# Side-chain replacements in a minibinder against a Campylobacterota transcriptional repressor

The target was a transcriptional repressor from Campylobacterota.

Target sequence: MLAVDQMLRQRNIKVTPQRLALVSELRDKGHLSVEELFYNLKSKFPSISLATIYKNLNAMMENCFIEEVKIPYAKSKYEIAKDLHSHVVCEECGKVCDIDIDLSSVIKCDTISNSGFEVQKSALIISGTCCDCQSKKAKVS

Starting binder sequence: SKMKAYLFNFIKREYPNFSAKQVIKTMFEAFANATLEELKEMVASPEALEELLEDIKRWKEQQ

The predicted pose of the binder on its target:
């Protein structure tokens, strides 16, 4: 696993203390909203603002290093970009996990192209209940 | 100061074979890339900001 500053340097992204901390949180925790990043960073950066977090996320998304995971009816979460994958979301606690489903084998581009659409992006979001939340329900009856 | 300790330990963990001098260099390169507004957000007081800016200035003069 590459060091965080090397991940940034490989993408020609300026290394700053805020970016090191943001990327470290995403590397360690996977998917975080802006509010979660803000809460986690306040202990290290006492005067950090939401504006600074948005500014840094946007800059790193412009370099395709970070991607936004848009969740219907919920706040977006952010992740370090990686190869094709899909997401499952727990409706009870909001936990987001990666799943290795390759949509290219399921989505036939010819069918969509025959409709006259040019595909730019596709994504799969599956909603459900995670194992931990299922366990809590089983114990509370 | 607690922020400096956090970054020092973070970089040391990422590069276990770095000397303290190499860790400090990496840390101050990151400080030097930050804007004034970003530096203000890293500290709790104007006094701590002045100390950080002076540390950065001294480091730059040694490079």
């Amino acid at each position: 696993m590459l060091a965080v500053d090397q991940m940034l340097r490989q993408r020609n992204i300026k290394v700053t203390p805020q970016r090191l901390a943001l990327v470290s949180e995403l590397r360690d925790k996977g998917h975080l909203s802006v509010e979660e990043l803000f809460y986690n960073l306040k202990s290290k950066f006492p005067s950090i603002s939401l504006a600074t977090i948005y500014k840094n996320l946007n800059a790193m998304m412009e370099n395709c290093f970070i991607e936004e995971v848009k969740i219907p009816y919920a706040k977006s979460k952010y992740e370090i970009a990686k190869d094709l994958h899909s997401h499952v979301v727990c409706e009870e606690c909001g936990k987001v996990c990666d799943i290795d489903i390759d949509l290219s084998s399921v989505i036939k581009c010819d069918t969509i192209s025959n409709s006259g659409f040019e595909v730019q992006k596709s994504a799969l979001i599956i909603s459900g209940t995670c194992c931990d939340c299922q366990s809590k329900k089983a114990k509370v009856s | 100061s607690k922020m400096k300790a956090y970054l020092f330990n973070f970089i040391k963990r990422e590069y276990p074979n770095f000397s303290a001098k190499q860790v400090i260099k990496t840390m101050f390169e990151a400080f030097a890339n930050a804007t004034l507004e970003e530096l203000k957000e890293m500290v709790a007081s104007p006094e701590a900001l002045e100390e950080l800016l002076e540390d950065i200035k001294r480091w730059k003069e040694q490079q």

However plausible they look, the structures and binding effects described here were all computed, not measured.

## Mutant 1: E41D+V43L

E41D+V43L was predicted to impair binding severely, leaving the starting design as the incumbent. Binder E41, in helix 3, had hydrogen-bonded to target S49 and T52, while the backbones of both replaced residues bonded to target S47. The mutant could not be placed reliably. Aspartate may have lacked the reach of glutamate, but the loop leucine could equally have been responsible.

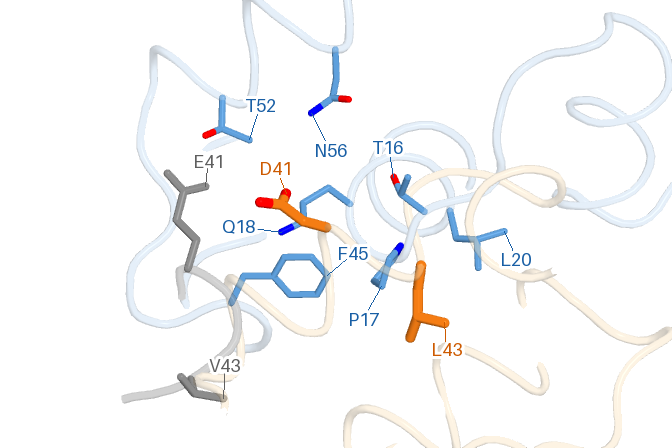
E41D+V43L laid onto the incumbent's pose near target Q18, F45 and T52, with old side chains gray, new ones orange and target residues blue. Only one of the repeated predictions is pictured each time, with dashes for its possible hydrogen bonds; only those that persist from model to model count as bonds in the text.

## Mutant 2: A34W+E41M

Predicted binding fell far below the incumbent's with A34W+E41M, and no convincing complex emerged. Binder A34, in a loop, had only grazed target T16 and P17, where tryptophan would need much more room. Methionine at binder position 41 could not reproduce glutamate's hydrogen bonds to the hydroxyls of target S49 and T52. Either crowding or lost polarity might explain the result.

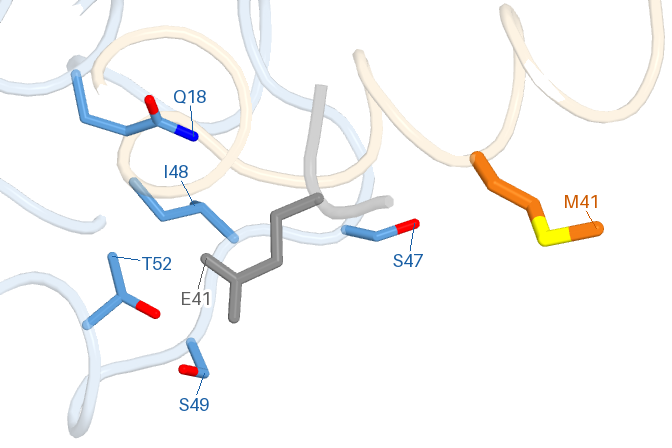
E41M superimposed on the incumbent's pose beside target Q18, S47, I48, S49 and T52.

## Mutant 3: A34S+M42L

A34S+M42L was predicted to improve binding greatly and became the incumbent. Locally, little changed: binder S34 still skimmed target T16 and P17, and L42, in helix 3, lay against target P17, Q18 and F45 as methionine had. Elsewhere, binder Y6 gained packing on target A21 and F45, and binder N33 gained a backbone hydrogen bond to target K14, although binder A30 and E38 lost some packing.

Leucine, branched and less flexible than methionine, may have seated the binder better on the nonpolar proline and phenylalanine rings. Its contribution could not be separated from the serine's, and both were carried forward.

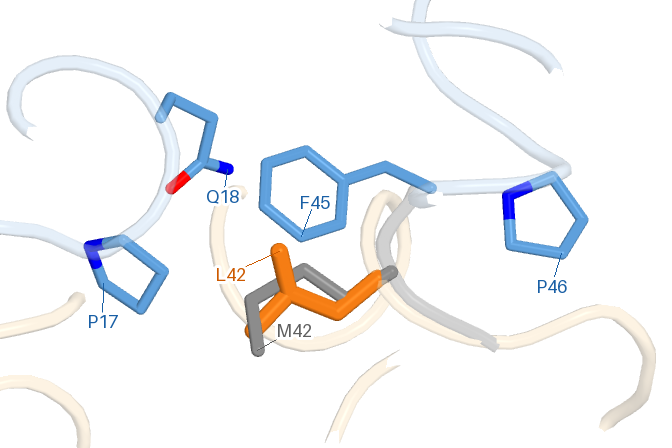
M42L among target P17, Q18, F45 and P46.

## Mutant 4: L7A+L42M

A large impairment of binding was predicted for L7A+L42M. Binder L7, in helix 1, had rested on target P17, whereas alanine made no lasting contact. The restored M42 met the same target residues as leucine, but binder Y6 left target A21 and binder E14 lost its hydrogen bond to target V4. This suggested that at least one leucine mattered, and that binder S34 could not sustain the gain without both.

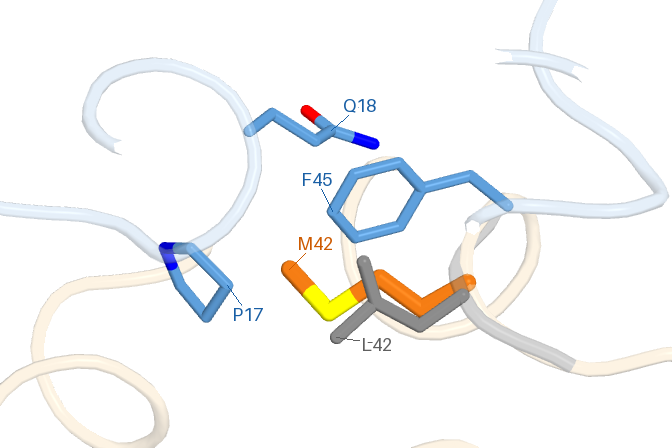
L42M facing target P17, Q18 and F45.

## Mutant 5: F10L+Y15H

F10L+Y15H was predicted to improve binding, and both replacements passed into a new incumbent. In helix 1, binder F10 had touched target V4, L20 and S24; leucine kept only S24. In the following loop, binder H15 retained tyrosine's packing on target A3, D5 and Q6 and its hydrogen bond to D5, but not the one to Q6.

The gains lay nearby: binder L7 reached target F45, binder R13 hydrogen-bonded to target S24, and binder E14 packed against target V4. The smaller side chains perhaps let helix 1 settle more favorably.

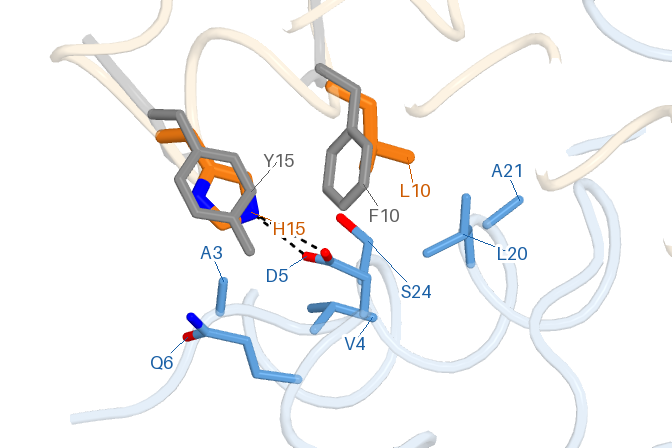
F10L+Y15H with target A3, V4, D5, Q6, L20 and S24.

## Mutant 6: K2H+E41N

With K2H+E41N, predicted binding was essentially unchanged, so the incumbent stayed. Binder K2 had merely brushed target S43, and histidine made no steady contact. Binder N41 lost glutamate's hydrogen bond to target Q18 but kept the one to T52, along with the backbone pairing to target S47 and I48. Neither negative charge nor glutamate's full length therefore seemed essential, making reach alone a poor explanation for mutant 1.

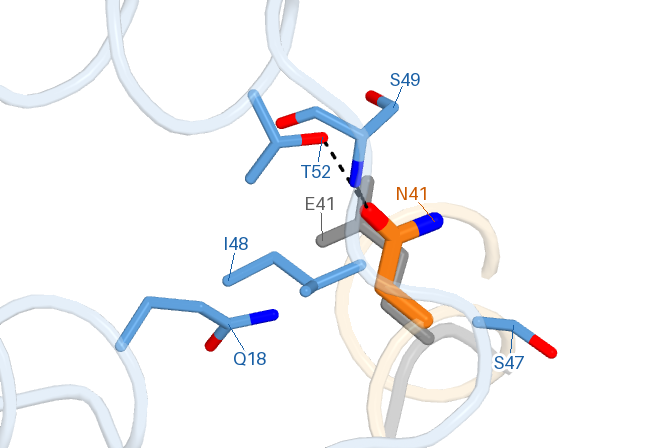
E41N alongside target Q18, S47, I48, S49 and T52.

## Mutant 7: A30M+N33D

A30M+N33D, both in helix 2, was predicted to impair binding sharply and gave no trustworthy pose. Binder A30 had nestled against target V15, T16 and P17, while binder N33 hydrogen-bonded to the backbone of target V15. Aspartate lacks asparagine's hydrogen-bond donor, and methionine may have fitted poorly in alanine's place; either could have unseated the helix.

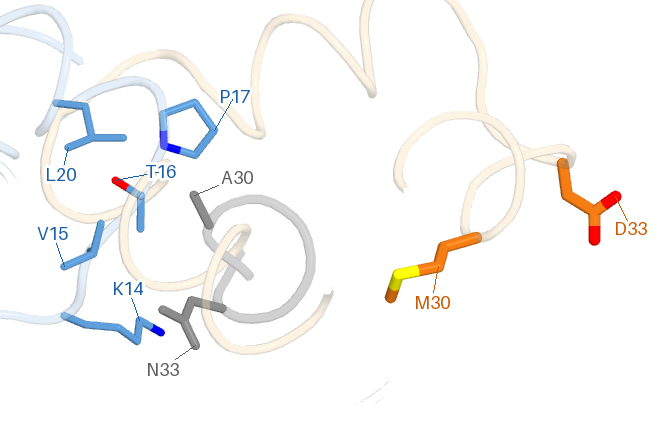
A30M+N33D overlaid on the incumbent's pose by target K14, V15, T16 and P17.

## Mutant 8: Y6F+A30L

Y6F+A30L made no appreciable difference to predicted binding. Binder F6 covered target A21, K44 and F45 just as tyrosine had, suggesting that the ring mattered more than the hydroxyl. Binder L30 kept target V15 and P17 but lost T16, so this position could accept something larger than alanine. Binder E38 gained a salt bridge to target K14, while binder R13 lost its bond to target S24.

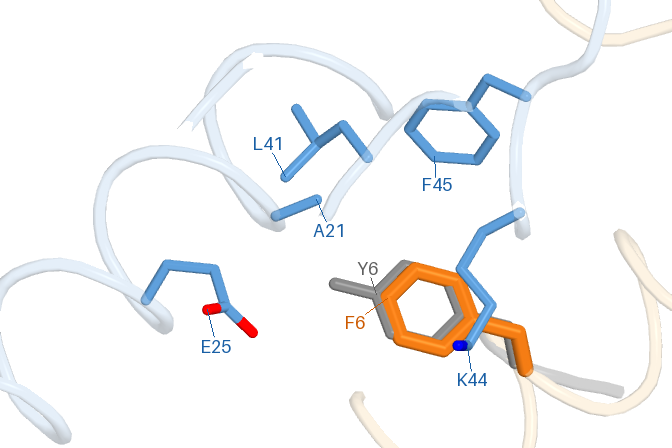
Y6F next to target A21, K44 and F45.

## Mutant 9: E38K+K40R

Binding was predicted to suffer heavily from E38K+K40R, both in helix 3, and the mutant's placement was uncertain. Binder E38 had bonded through its backbone to target Q18, while binder K40 scarcely reached target S47. Since arginine preserved the charge at position 40, the reversal at 38 was the likelier culprit, possibly through repulsion from target K14 and R19.

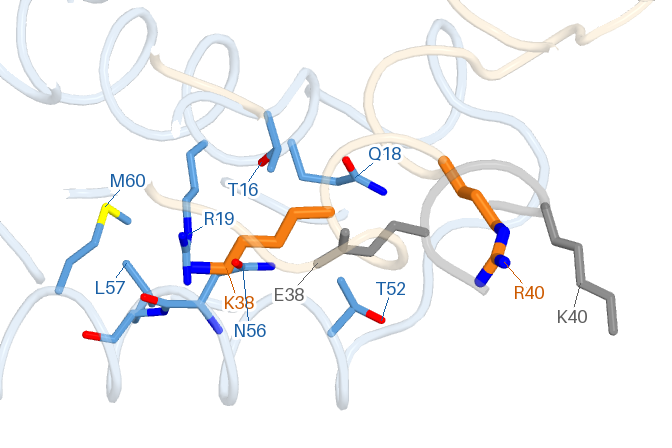
E38K+K40R laid onto the incumbent's pose near target T16, Q18, R19 and T52.

## Mutant 10: A30D+N33W

For A30D+N33W, the prediction was severely impaired binding, with no dependable pose. Aspartate would put a charge where binder A30 had fitted a methyl group against target V15, T16 and P17. Tryptophan would replace the small amide of binder N33, which had bonded to the target backbone, with a bulky ring system. Both were plausible costs.

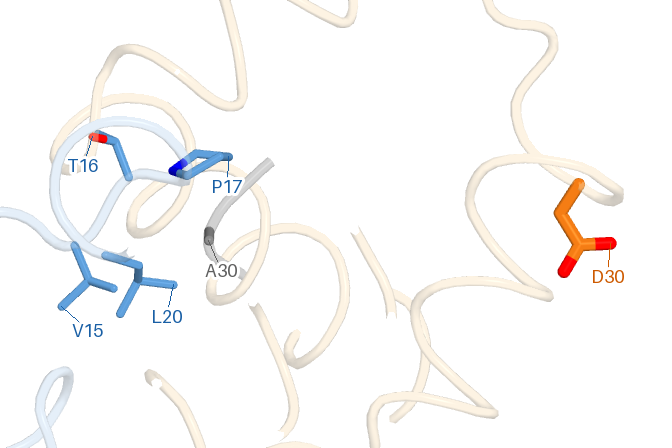
A30D superimposed on the incumbent's pose against target V15, T16, P17 and L20.

## Mutant 11: S34F+L42F

S34F+L42F was predicted to impair binding greatly, even though both rings found partners. Binder F34 pressed on target T16, P17 and Q18, where serine had made little contact, and binder F42 met target P17, Q18 and F45. However, binder E38 and E41 both lost their hydrogen bonds to target Q18. The added bulk may have bought packing at the expense of more valuable polar contacts.

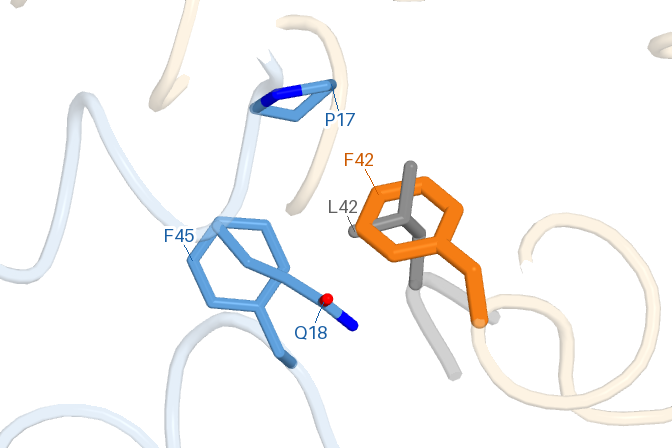
L42F beside target P17, Q18 and F45.

## Mutant 12: H15R+A48E

Predicted binding held level with H15R+A48E. Binder R15 formed a salt bridge with target D5 in place of histidine's hydrogen bond, but also brought its positive charge close to target R9, so attraction and repulsion may have cancelled. Binder position 48, in helix 4, had no persistent target contact as either alanine or glutamate.

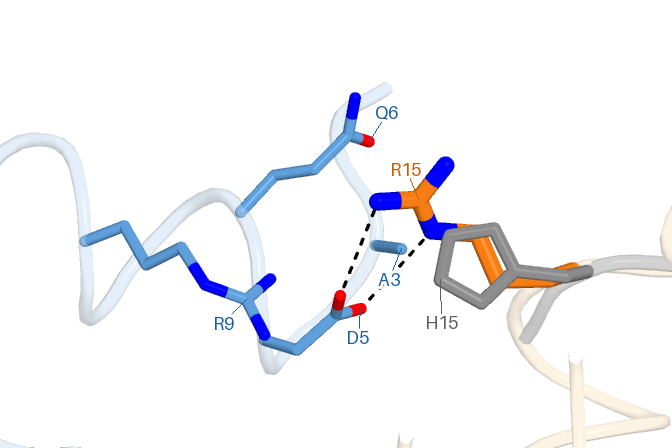
H15R with target A3, D5, Q6 and R9.

## Mutant 13: L7V+E29K

L7V+E29K was predicted neither to improve nor to impair binding. Binder V7 lost target P17 but held F45, retaining a nonpolar contact where alanine, in mutant 4, had made none. Binder L10 shifted from target S24 to A21, and binder I11 picked up target L20, perhaps compensating. Binder E29 had been only marginally touching target R9, so lysine had little to forfeit.

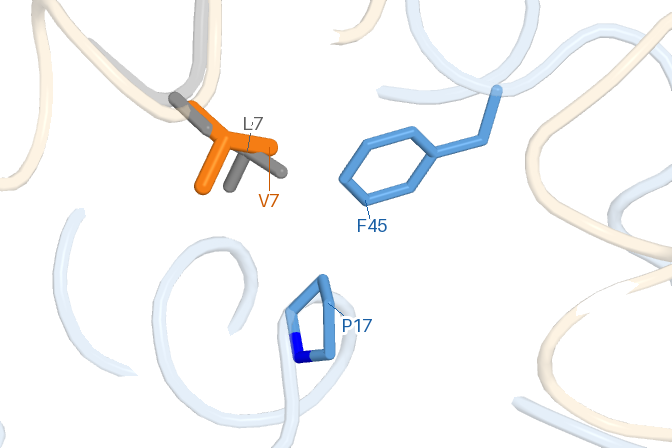
L7V near target P17 and F45.

## Mutant 14: H15N+A44M

No real change in binding was predicted for H15N+A44M. Binder N15 gave up histidine's packing but preserved the hydrogen bond to target D5, the partner shared by every residue tried at this position. Binder M44, in a loop, leaned on target P46 as alanine had, its extra length finding nothing new.

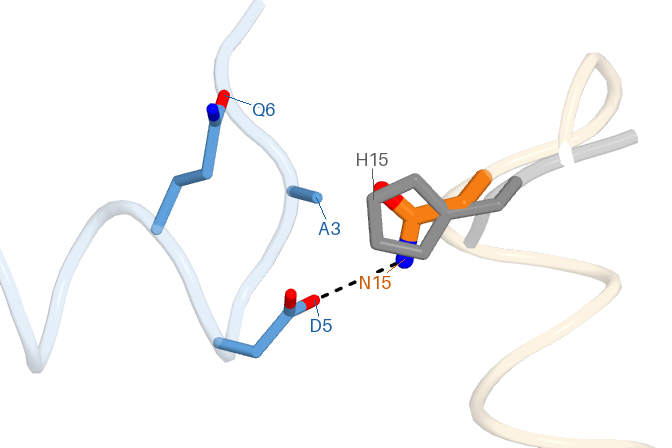
H15N facing target A3, D5 and Q6.

## Mutant 15: K2R+A44G

K2R+A44G left predicted binding about where it was. Binder R2, like lysine, only glanced off target S43. Glycine at binder position 44 reduced the packing on target P46 to a faint touch. With methionine also tolerated, this side chain appeared to contribute little.

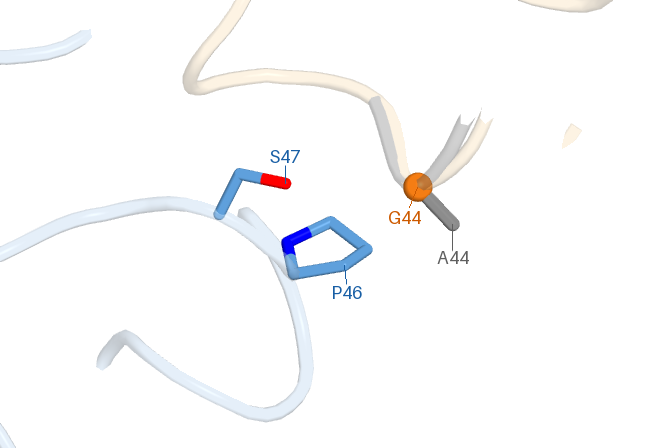
A44G next to target P46 and S47.

## Mutant 16: E38L+V43H

E38L+V43H was predicted to impair binding. The backbones of binder E38 and V43 had hydrogen-bonded to target Q18 and S47, respectively; neither new residue stayed in contact. Binder E41 also lost its bonds to those target residues, while binder M3 gained a backbone bond to target K44. The binder seemed to have shifted, illustrating how side-chain replacements can disturb even contacts made by the backbone.

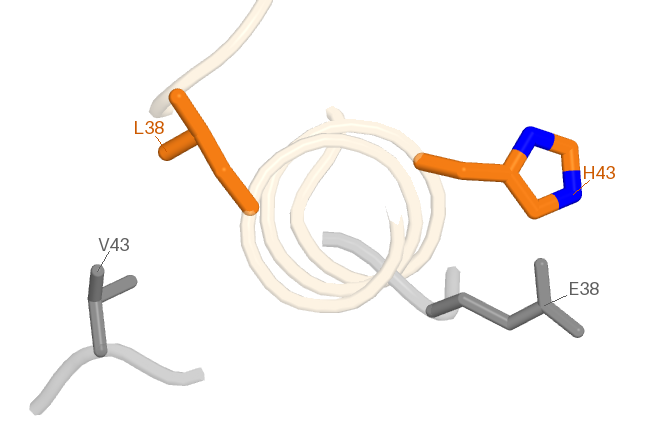
E38L+V43H with the incumbent laid onto the mutant's pose, and no target residue near enough to draw.

## Mutant 17: A30Y+E38Y

A30Y+E38Y brought a steep drop in predicted binding and yielded no credible complex. Binder A30 had packed along target V15 to P17, with binder E38 bonded to the adjacent target Q18. Large rings may have crowded this short stretch, or the loss of glutamate's charge may have mattered; without a pose, the cause remained open.

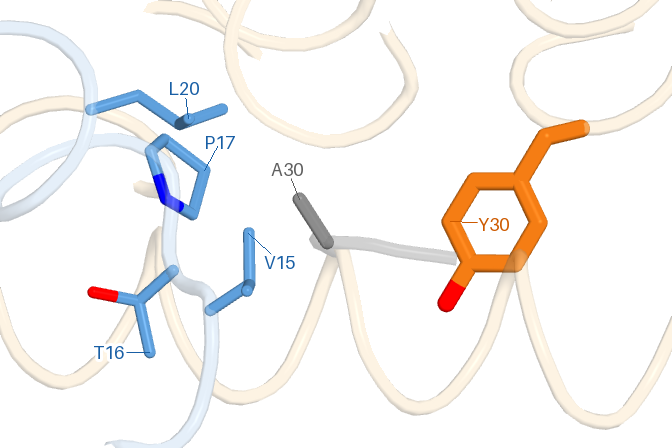
A30Y overlaid on the incumbent's pose by target V15, T16, P17 and L20.

## Mutant 18: K2I+E14D

K2I+E14D roughly matched the incumbent in predicted binding and was not kept. Binder I2 remained at the fringe, by target S43. Binder D14 retained glutamate's salt bridge to target R27 and hydrogen bond to the backbone of target V4. Those links apparently sufficed, although it lost packing on V4 and approached the like charge of target D5.

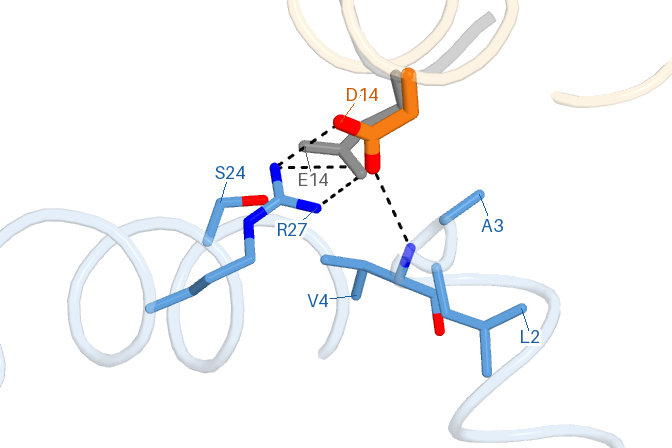
E14D among target A3, V4, S24 and R27.

## The best design and what the target wants

The best design was mutant 5, carrying F10L+Y15H+A34S+M42L relative to the start. It was predicted to bind far better than the starting design, with a confidently modelled interface.

Final binder sequence: SKMKAYLFNLIKREHPNFSAKQVIKTMFEAFANSTLEELKELVASPEALEELLEDIKRWKEQQ

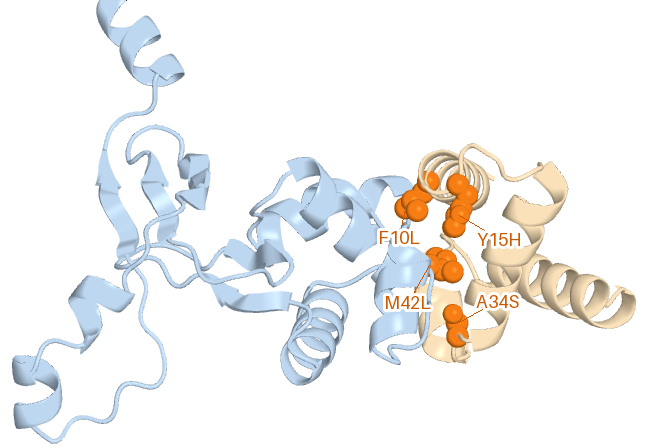
The final complex, with the target pale blue, the binder pale orange and the side chains differing from the start as orange spheres.

The predictions favored a closely fitted nonpolar center over target P17 and F45, supplied by leucines at binder positions 7 and 42 and an aromatic ring at 6, with M3 and F31 alongside. Valine was tolerated at 7. Toward the end of binder helix 1, they favored L10 together with H15, accepted either acid at 14 opposite target R27, and allowed several polar partners for target D5 at 15.

Hydrogen bonds flanked this center. Favored designs kept binder N33 against the target backbone at K14 and V15, binder E38 by target Q18, and binder V43 by target S47, with glutamate or asparagine at binder position 41 engaging target S47, I48 and T52. Binder position 30 accepted alanine or leucine, and 34 stayed small, while 2, 29, 44 and 48 were permissive.

The predictions argued against alanine at binder position 7, large aromatics at 34 or 42, methionine, aspartate or tyrosine at 30, aspartate or methionine at 41, and the replacements tried at 33, 38 and 43. Each of these came paired with another replacement, so the warnings applied most firmly to the combinations tested.